# A nanobody against an ArsR/SmtB family transcription factor

A phenylalanine on one of the target's helices offered the nanobody an aromatic surface in an otherwise largely polar site. The target was an ArsR/SmtB family transcription factor from Alphaproteobacteria.

Target sequence: MLNEAEILTVLTALSQETRLRIVRTLVSAFPEGIPAGRLARSVGRSPPTLTFHLRVLEQAGLVQSRREAQSIIYTAMPERLTSLGTGLMEGCCGGRPEFCSPGEPERDIHTVASVRCGTEAGS

Starting nanobody: QVQLVESGGGLVQAGGSLTLSCVASGRISSDYIFGWFRQAPGKEREFVAAILLSGGDTNYADSVKGRFTISRDDAKNTVYLQMNSLKPEETAVYYCAAIDEDSEGTHWDDWEYWGQGTQVTVSS

Co-folded model of the target and the binder:
């Protein structure tokens, strides 16, 4: 679970056009990743500019790198993005978690599994 | 064209502090990234820190995190590098560099503009 400072770090890293493009590109190539040179061409940035943004993303835990022979391969860290989403939704949407559940928008949850939203239901 | 002039170098004792300045002149947009690099004698030039003018995002080489701070003064077209807790191995010529985010470089150190450098000497 990300704390507030970590959430702010991740949000700041994503709040830039080039960095958003990098993250989306690397997520689509997960888990294999993309060599730095191909990534630069894919997002339309020079290698120095790409490197600047990749460092910001690495510091936020959103990407990682590995060396393969003479190439540097960048991969996304999707668990970091999942943790961001979980952290933002902590607090259960005012006690109505069905409104915050992605992919299940239906209102027919009549057999309610009591979802704990950070407090015990008083009886 | 952009011209970069570094200043503030000098001799300092280990553990000391120094502030470098990089004054930029010419056409500068908010899409420029400014960086500091350094090169010790007989070694390759290495990255130190960078700042994106739009939004102020920064990053640092691992060896200087927590000790060096890059900042800017837009009114003076100046980028600063505050260096604290200096170590003798940080003796080098320090260079300011700039690149437009849209630049057509082909190499990781292929920045568009470079200053002439300023010497920093850290005595033990």
């Amino acid at each position: 679970m990300l704390n507030e400072a970590e959430i702010l770090t991740v949000l700041t890293a994503l709040s830039q056009e080039t960095r958003l493009r990098i993250v989306r590109t690397l997520v689509s190539a997960f888990p294999e990743g993309i060599p730095a040179g191909r990534l630069a061409r894919s997002v339309g940035r020079s290698p120095p500019t790409l490197t600047f943004h990749l460092r910001v993303l690495e510091q936020a835990g959103l990407v990682q790198s590995r060396r393969e022979a003479q190439s540097i391969i960048y991969t996304a860290m999707p668990e970091r993005l999942t943790s961001l989403g979980t952290g933002l939704m902590e607090g259960c949407c005012g006690g109505r978690p069905e409104f915050c559940s992605p992919g299940e928008p239906e209102r027919d949850i009549h057999t309610v599994a009591s979802v704990r939203c950070g407090t015990e239901a008083g009886s | 064209q952009v011209q970069l002039v570094e200043s503030g170098g000098g001799l300092v004792q280990a553990g000391g502090s120094l502030t470098l300045s990089c004054v930029a002149s010419g056409r500068i947009s908010s899409d420029y990234i400014f960086g500091w690099f350094r090169q010790a004698p007989g070694k390759e030039r290495e990255f130190v820190a960078a700042i994106l003018l739009s939004g102020g995002d920064t990053n640092y080489a691992d060896s200087v995190k927590g000790r060096f701070t890059i900042s800017r003064d837009d009114a003076k077209n100046t980028v600063y590098l505050q260096m604290n807790s200096l170590k003798p191995e940080e003796t080098a010529v320090y260079y300011c560099a700039a690149i437009d985010e849209d630049s057509e470089g082909t190499h990781w150190d292929d920045w568009e503009y470079w200053g002439q450098g300023t010497q920093v000497t850290v005595s033990s």

All structures and binding effects here were computed and would need experimental confirmation. Numbering runs sequentially along each chain rather than by an antibody scheme. Substitutions were always in the binder, and each mutant was made from and compared with the incumbent, the best design so far.

## CDR3 and the surface around target Phe52

The first mutant was p.Glu101Tyr/p.Ser103Val/p.Gly105Phe. In CDR3, Glu101 had hydrogen-bonded to target Thr18, His53 and Thr49 and formed a salt bridge with Arg45, while Ser103 and Gly105 only grazed target Ser46. The mutant was expected to weaken binding greatly. No reliable pose emerged, plausibly because tyrosine could not replace a carboxylate among these polar partners.

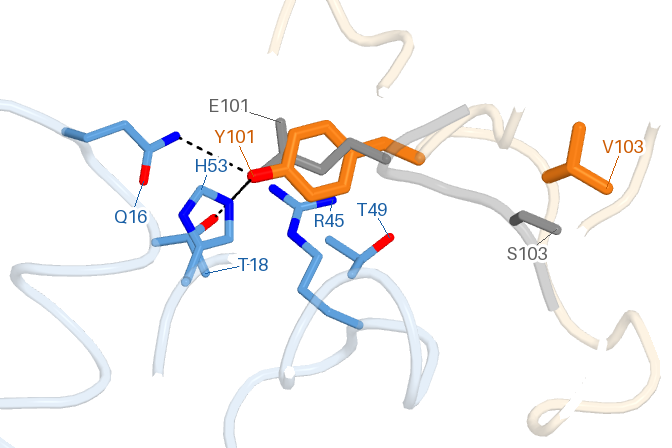
Substitutions p.Glu101Tyr/p.Ser103Val near target Thr18, Arg45 and His53, with old side chains gray, new ones orange and target residues blue. The close-ups each come from a single predicted structure, whose polar contacts are dashed; the text follows the consensus of the predictions, so the two can differ.

In p.Ile33Arg/p.Thr106Ser, CDR1's Ile33 had rested against target Thr49 and Phe52, and CDR3's Thr106 had brushed Pro47. This pair was flagged as probably far looser than the incumbent. Its placement was uncertain; a long, charged arginine may have suited the aromatic patch poorly.

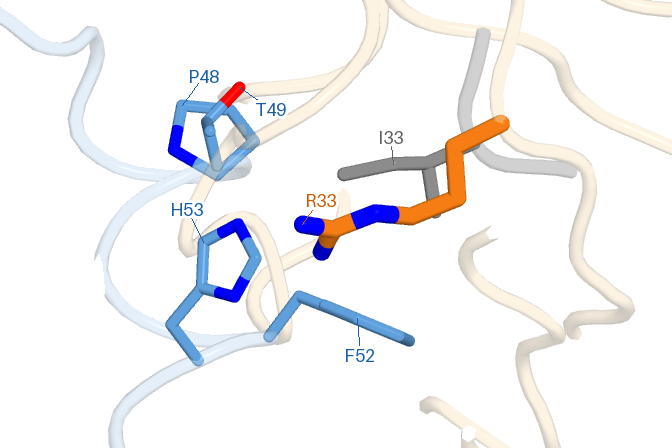
Substitution p.Ile33Arg near target Thr49 and Phe52, laid onto the earlier design's pose.

Next came p.Leu52Pro/p.Glu101Arg/p.Gly105Thr, altering Glu101, the peripheral Gly105 and CDR2's Leu52, which had lain against target Gln16 and Phe52. Affinity probably sank far below the incumbent's. No dependable pose was found. Arginine could have repelled target Arg45, and proline could have distorted CDR2.

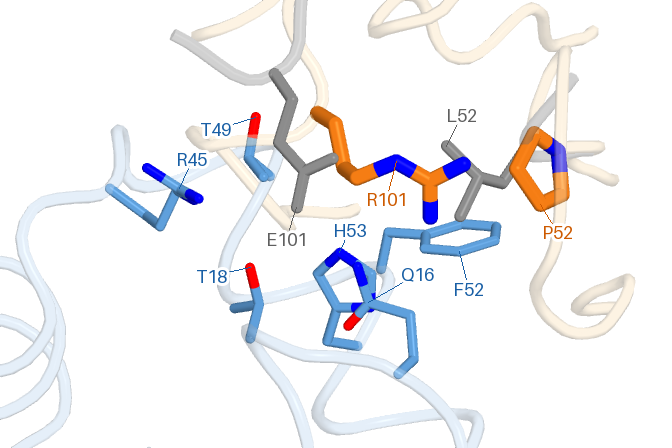
Substitutions p.Leu52Pro/p.Glu101Arg near target Gln16, Arg45 and Phe52, laid onto the earlier design's pose.

Mutant p.Glu101Leu/p.Gly105Leu/p.His107Leu replaced the hydrogen-bonding glutamate and two residues that skimmed target Pro47. It was predicted to bind much more weakly. The complex remained ill defined, perhaps because leucine offered neither charge nor side-chain hydrogen bonds at 101.

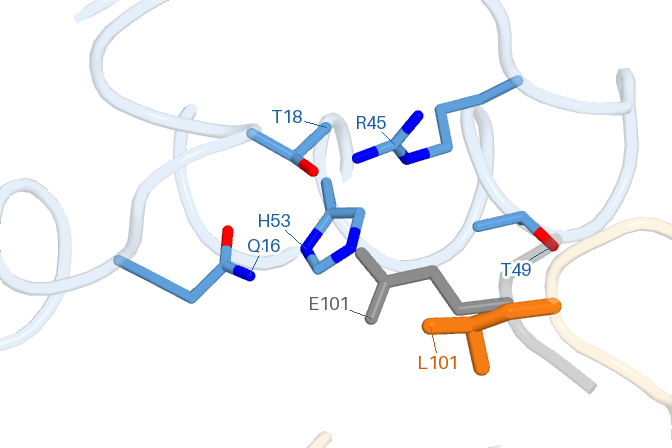
Substitution p.Glu101Leu near target Thr18, Arg45 and His53.

In p.Glu101Tyr/p.Asp102Tyr/p.Trp111Tyr, the two acids had paired with target Arg45, and Trp111 had covered Pro48. Binding was probably far looser. With no trustworthy pose, the lost salt bridges were a reasonable suspect, though the smaller ring at 111 may also have mattered.

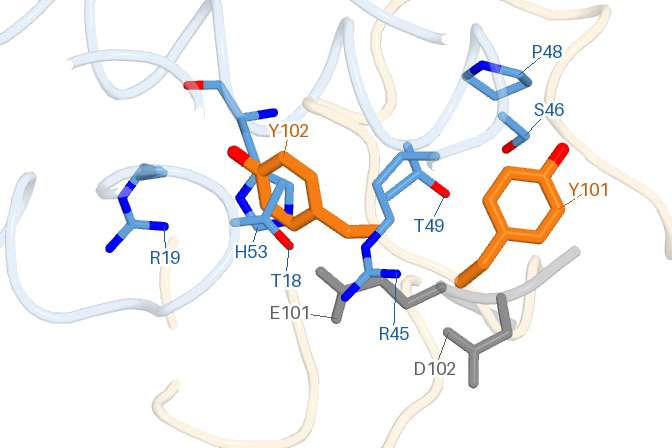
Substitutions p.Glu101Tyr/p.Asp102Tyr near target Thr18, Arg45 and His53, laid onto the earlier design's pose.

Mutant p.Ala50Met/p.Ile99His/p.Asp110Val changed Ala50, which had sat against target Phe52, Ile99, which had leaned on Pro48, and Asp110, which had barely reached that proline. Predicted affinity fell far below the incumbent's. No convincing pose resulted. Methionine may have crowded the phenylalanine, or histidine may have been too polar for the proline ring.

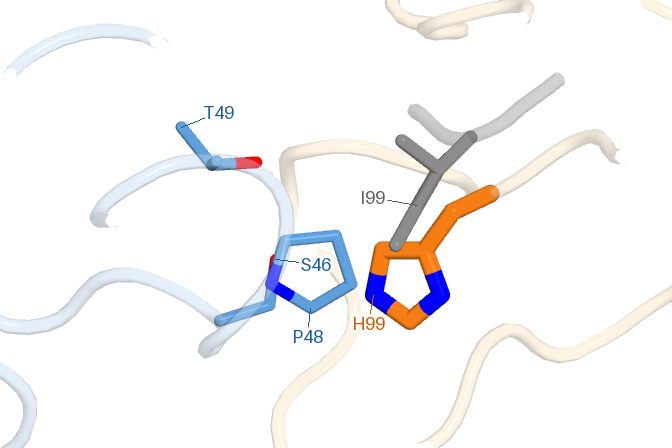
Substitution p.Ile99His near target Pro48.

In p.Glu101Asp/p.Gly105Asp, the acid facing target Thr18, Arg45 and His53 was shortened, and another replaced the glycine near Ser46 and Pro47. The pair was expected to improve binding and became the incumbent. Asp101 kept the hydrogen bonds to Thr18 and His53, added one to Gln16 and bonded to Arg45 through backbone, although the salt bridge disappeared. Asp105 made no lasting contact. A retained carboxylate probably suited this polar cluster, but neither substitution could be credited alone.

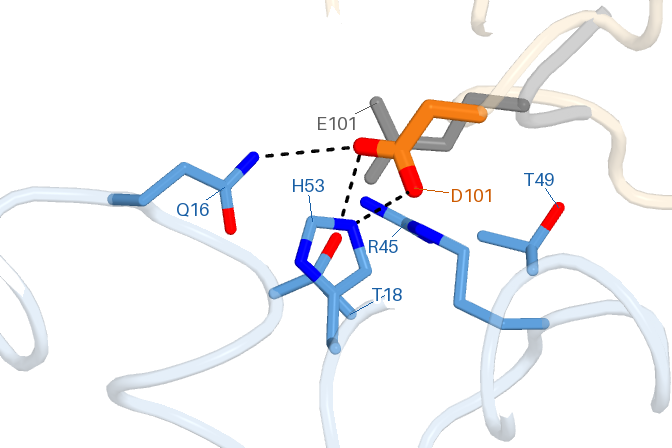
Substitution p.Glu101Asp near target Gln16, Thr18, Arg45 and His53.

## The rim near target Arg19 and Arg55

Mutant p.Gly55Asp/p.Glu104Thr changed a CDR2 and a CDR3 residue, neither in steady contact with the target. It was flagged as probably looser than the incumbent. Asp55 formed a salt bridge with target Arg19, Asp101 gained one with Arg45, and Thr104 grazed Gly44, but binder Asp57 left target Phe52. The added ion pairs may not have repaid that lost packing.

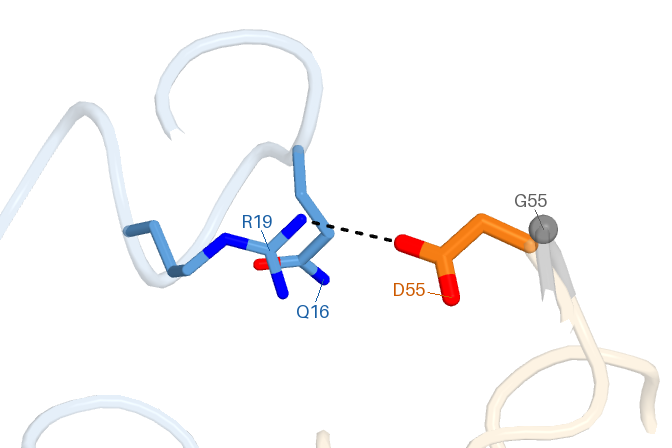
Substitution p.Gly55Asp near target Gln16 and Arg19.

Mutant p.Gly55Asp/p.Asp109Tyr replaced the same glycine and a CDR3 aspartate that had skirted target Pro48. Affinity probably dropped below the incumbent's. The pose shifted, leaving Asp55 and Tyr109 just touching target Gln16 and Arg55, respectively. The binder gained contacts with Pro48, Val56 and Gln59, but lost Ile33's packing on Thr49, Leu52's on Gln16 and Asn59's hydrogen bond to the Phe52 backbone. Since both Asp55 mutants fared worse, glycine's flexibility may have helped CDR2.

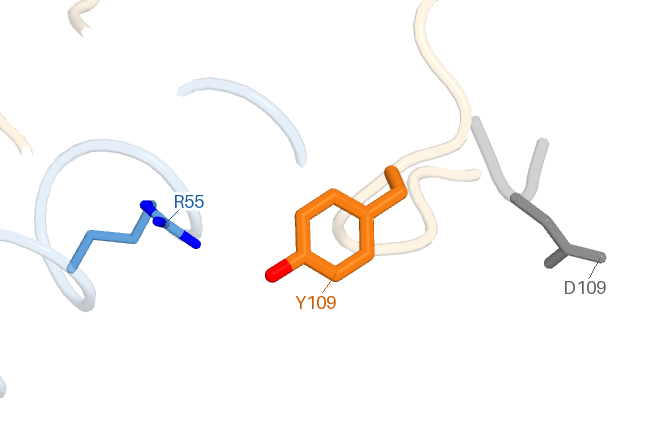
Substitution p.Asp109Tyr near target Arg55, with the old binder laid onto the new pose.

## Target Arg45, Thr49 and their neighbors

In p.Ile51Gly/p.Asp100Glu/p.Asp101Glu, Ile51 and Asp100 had only brushed target Phe52 and Thr49, respectively, while Asp101 had hydrogen-bonded to Gln16, Thr18 and His53. The mutant was expected to strengthen binding and became the incumbent. Glu101 kept those bonds and recovered the Arg45 salt bridge and the backbone bond to Thr49. Binder Ser103 gained a backbone-to-backbone bond with target Ser46, although Leu52 left Gln16 and Asp102 lost Arg45. Gly51 and Glu100 remained marginal. Glutamate's reach may have helped, but the starting design had it too, so the accompanying changes probably mattered.

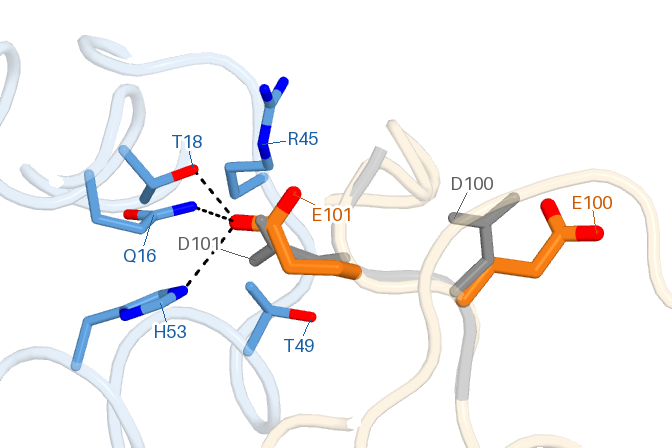
Substitutions p.Asp100Glu/p.Asp101Glu near target Gln16, Arg45, Thr49 and His53.

Mutant p.Ile33Leu/p.Ile99Met exchanged the isoleucines lying against target Thr49 and Phe52, and against Pro48, for other hydrophobic residues. It was flagged as probably far looser. No secure pose emerged, suggesting that at least one position needed isoleucine's branched shape as well as its hydrophobicity.

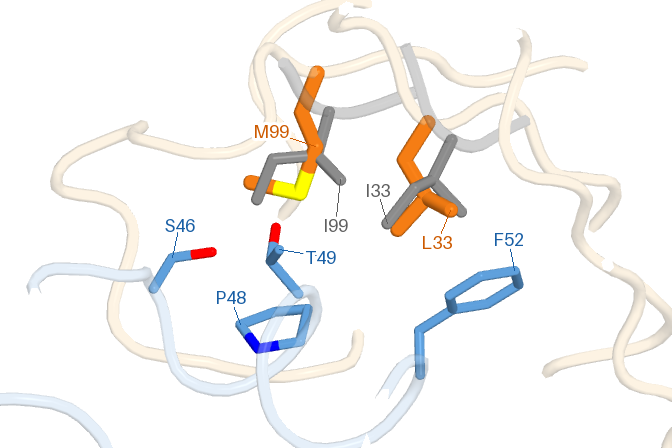
Substitutions p.Ile33Leu/p.Ile99Met near target Pro48, Thr49 and Phe52.

In p.Leu52Ile/p.Ser103Gly/p.Asp105Gly, binder Leu52 had contacted target Phe52, Ser103 had bonded to Ser46, and Asp105 had skimmed Ser46 and Pro47. Affinity probably sank far below the incumbent's. Ile52 still met the phenylalanine, but Gly103 lost the backbone bond, Gly105 remained peripheral and Glu101 lost target Gln16. The glycines may have made CDR3 too flexible.

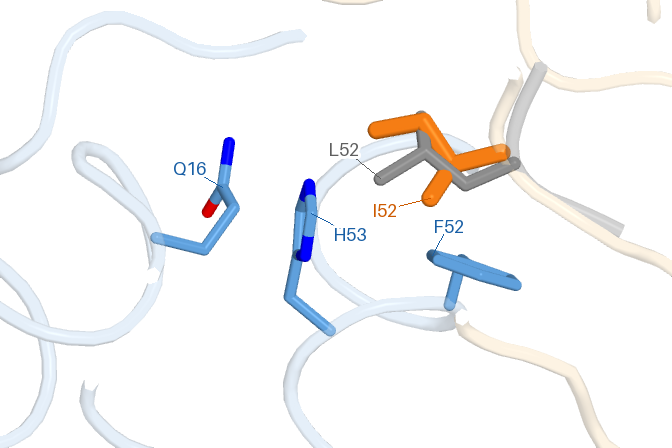
Substitution p.Leu52Ile near target Gln16, Phe52 and His53.

Mutant p.Glu101Ile/p.Thr106Lys removed the glutamate's polar side chain and a threonine lightly touching target Arg41 and Pro47. It was expected to weaken binding sharply. Ile101 merely rested on target His53, Lys106 grazed Gly44, and binder Asn59 lost its hold on Phe52. Losing the carboxylate was a likely cause, though lysine near the target's arginines may have contributed.

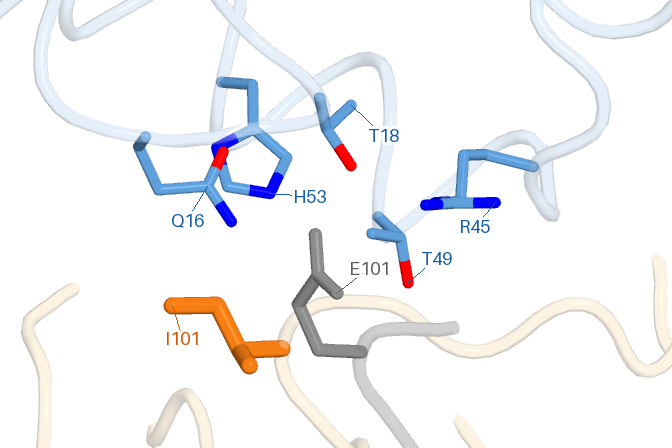
Substitution p.Glu101Ile near target Gln16, Thr18, Arg45 and His53.

## The face from target Pro48 to Gln59

In p.Ile33Tyr/p.Gly51Asp/p.Ile99Phe, aromatics replaced the isoleucines against target Pro48, Thr49 and Phe52, and an acid replaced a glycine barely touching Phe52. Binding was probably far looser than the incumbent's. The pose was unresolved; the rings may have been too bulky, or aspartate may have disturbed CDR2.

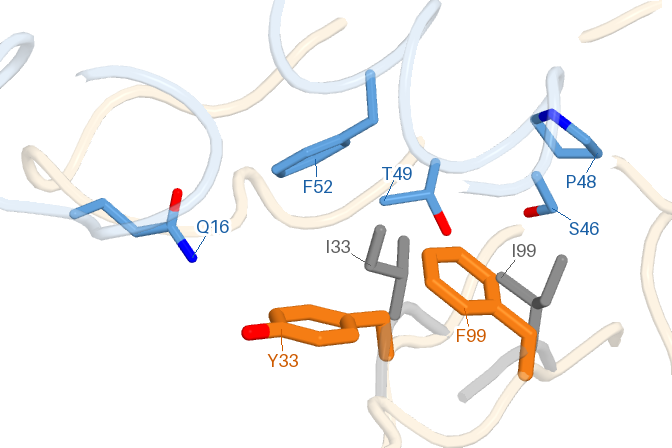
Substitutions p.Ile33Tyr/p.Ile99Phe near target Pro48, Thr49 and Phe52, laid onto the earlier design's pose.

Mutant p.Gly51Ile/p.Asn59Asp restored isoleucine near target Phe52 and changed CDR2's Asn59, which had hydrogen-bonded to the Phe52 backbone and lain against Phe52 and Arg55. Affinity probably rose above the incumbent's, and the mutant was kept. Asp59 retained the packing but traded the backbone bond for a salt bridge with target Arg55 and a hydrogen bond to Gln59. Binder Thr106 also settled against target Ala40 and Arg45. Charge pairing was a plausible reason, although Ile51, still scarcely touching the target, may have steadied CDR2.

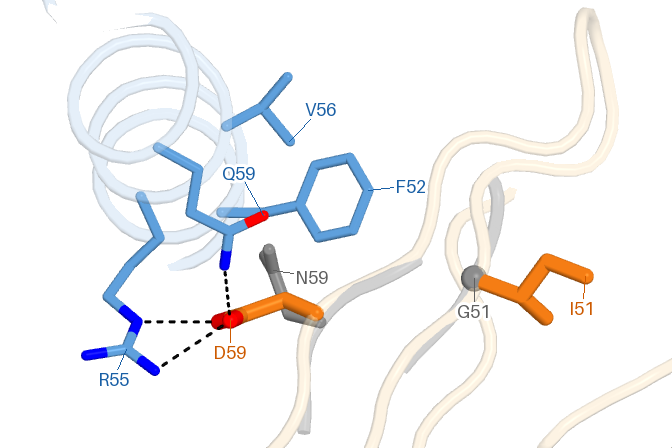
Substitutions p.Gly51Ile/p.Asn59Asp near target Phe52, Arg55 and Gln59.

## The whole interface

That mutant was the best overall, with a confidently modelled interface and far stronger predicted binding than the start. Positions 51 and 101 had reverted, leaving p.Asn59Asp/p.Asp100Glu/p.Gly105Asp.

Final nanobody: QVQLVESGGGLVQAGGSLTLSCVASGRISSDYIFGWFRQAPGKEREFVAAILLSGGDTDYADSVKGRFTISRDDAKNTVYLQMNSLKPEETAVYYCAAIEEDSEDTHWDDWEYWGQGTQVTVSS

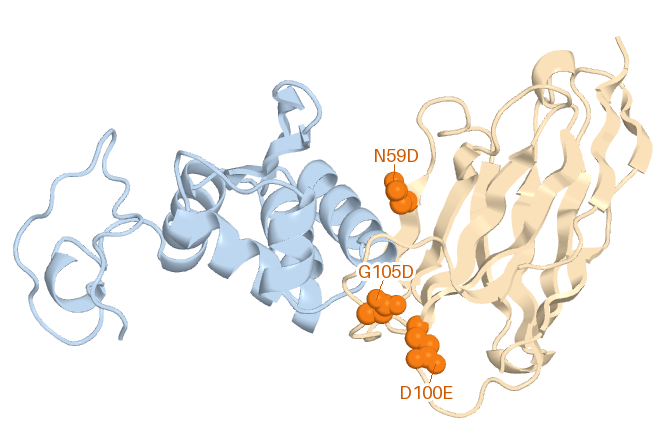
The final complex, with the target pale blue, the binder pale orange and side chains differing from the start as orange spheres.

The predictions favored a carboxylate at binder position 101, facing target Gln16, Thr18, Arg45 and His53, with further acids at 57 and 59 for Arg19 and Arg55. They favored close nonpolar packing, with binder Ile33, Ala50 and Leu52 around target Phe52, and Ile99 and Trp111 on Pro48. In CDR3, the favored design bonded Glu100 and Ser103 through backbone to target Thr49 and Ser46, and rested Thr106 near Arg41 and Arg45.

Although every substitution was tested alongside others, the predictions argued against nonacidic residues at 101, replacing the isoleucines at 33 and 99, aspartate at 55, and glycines at 103 and 105 together.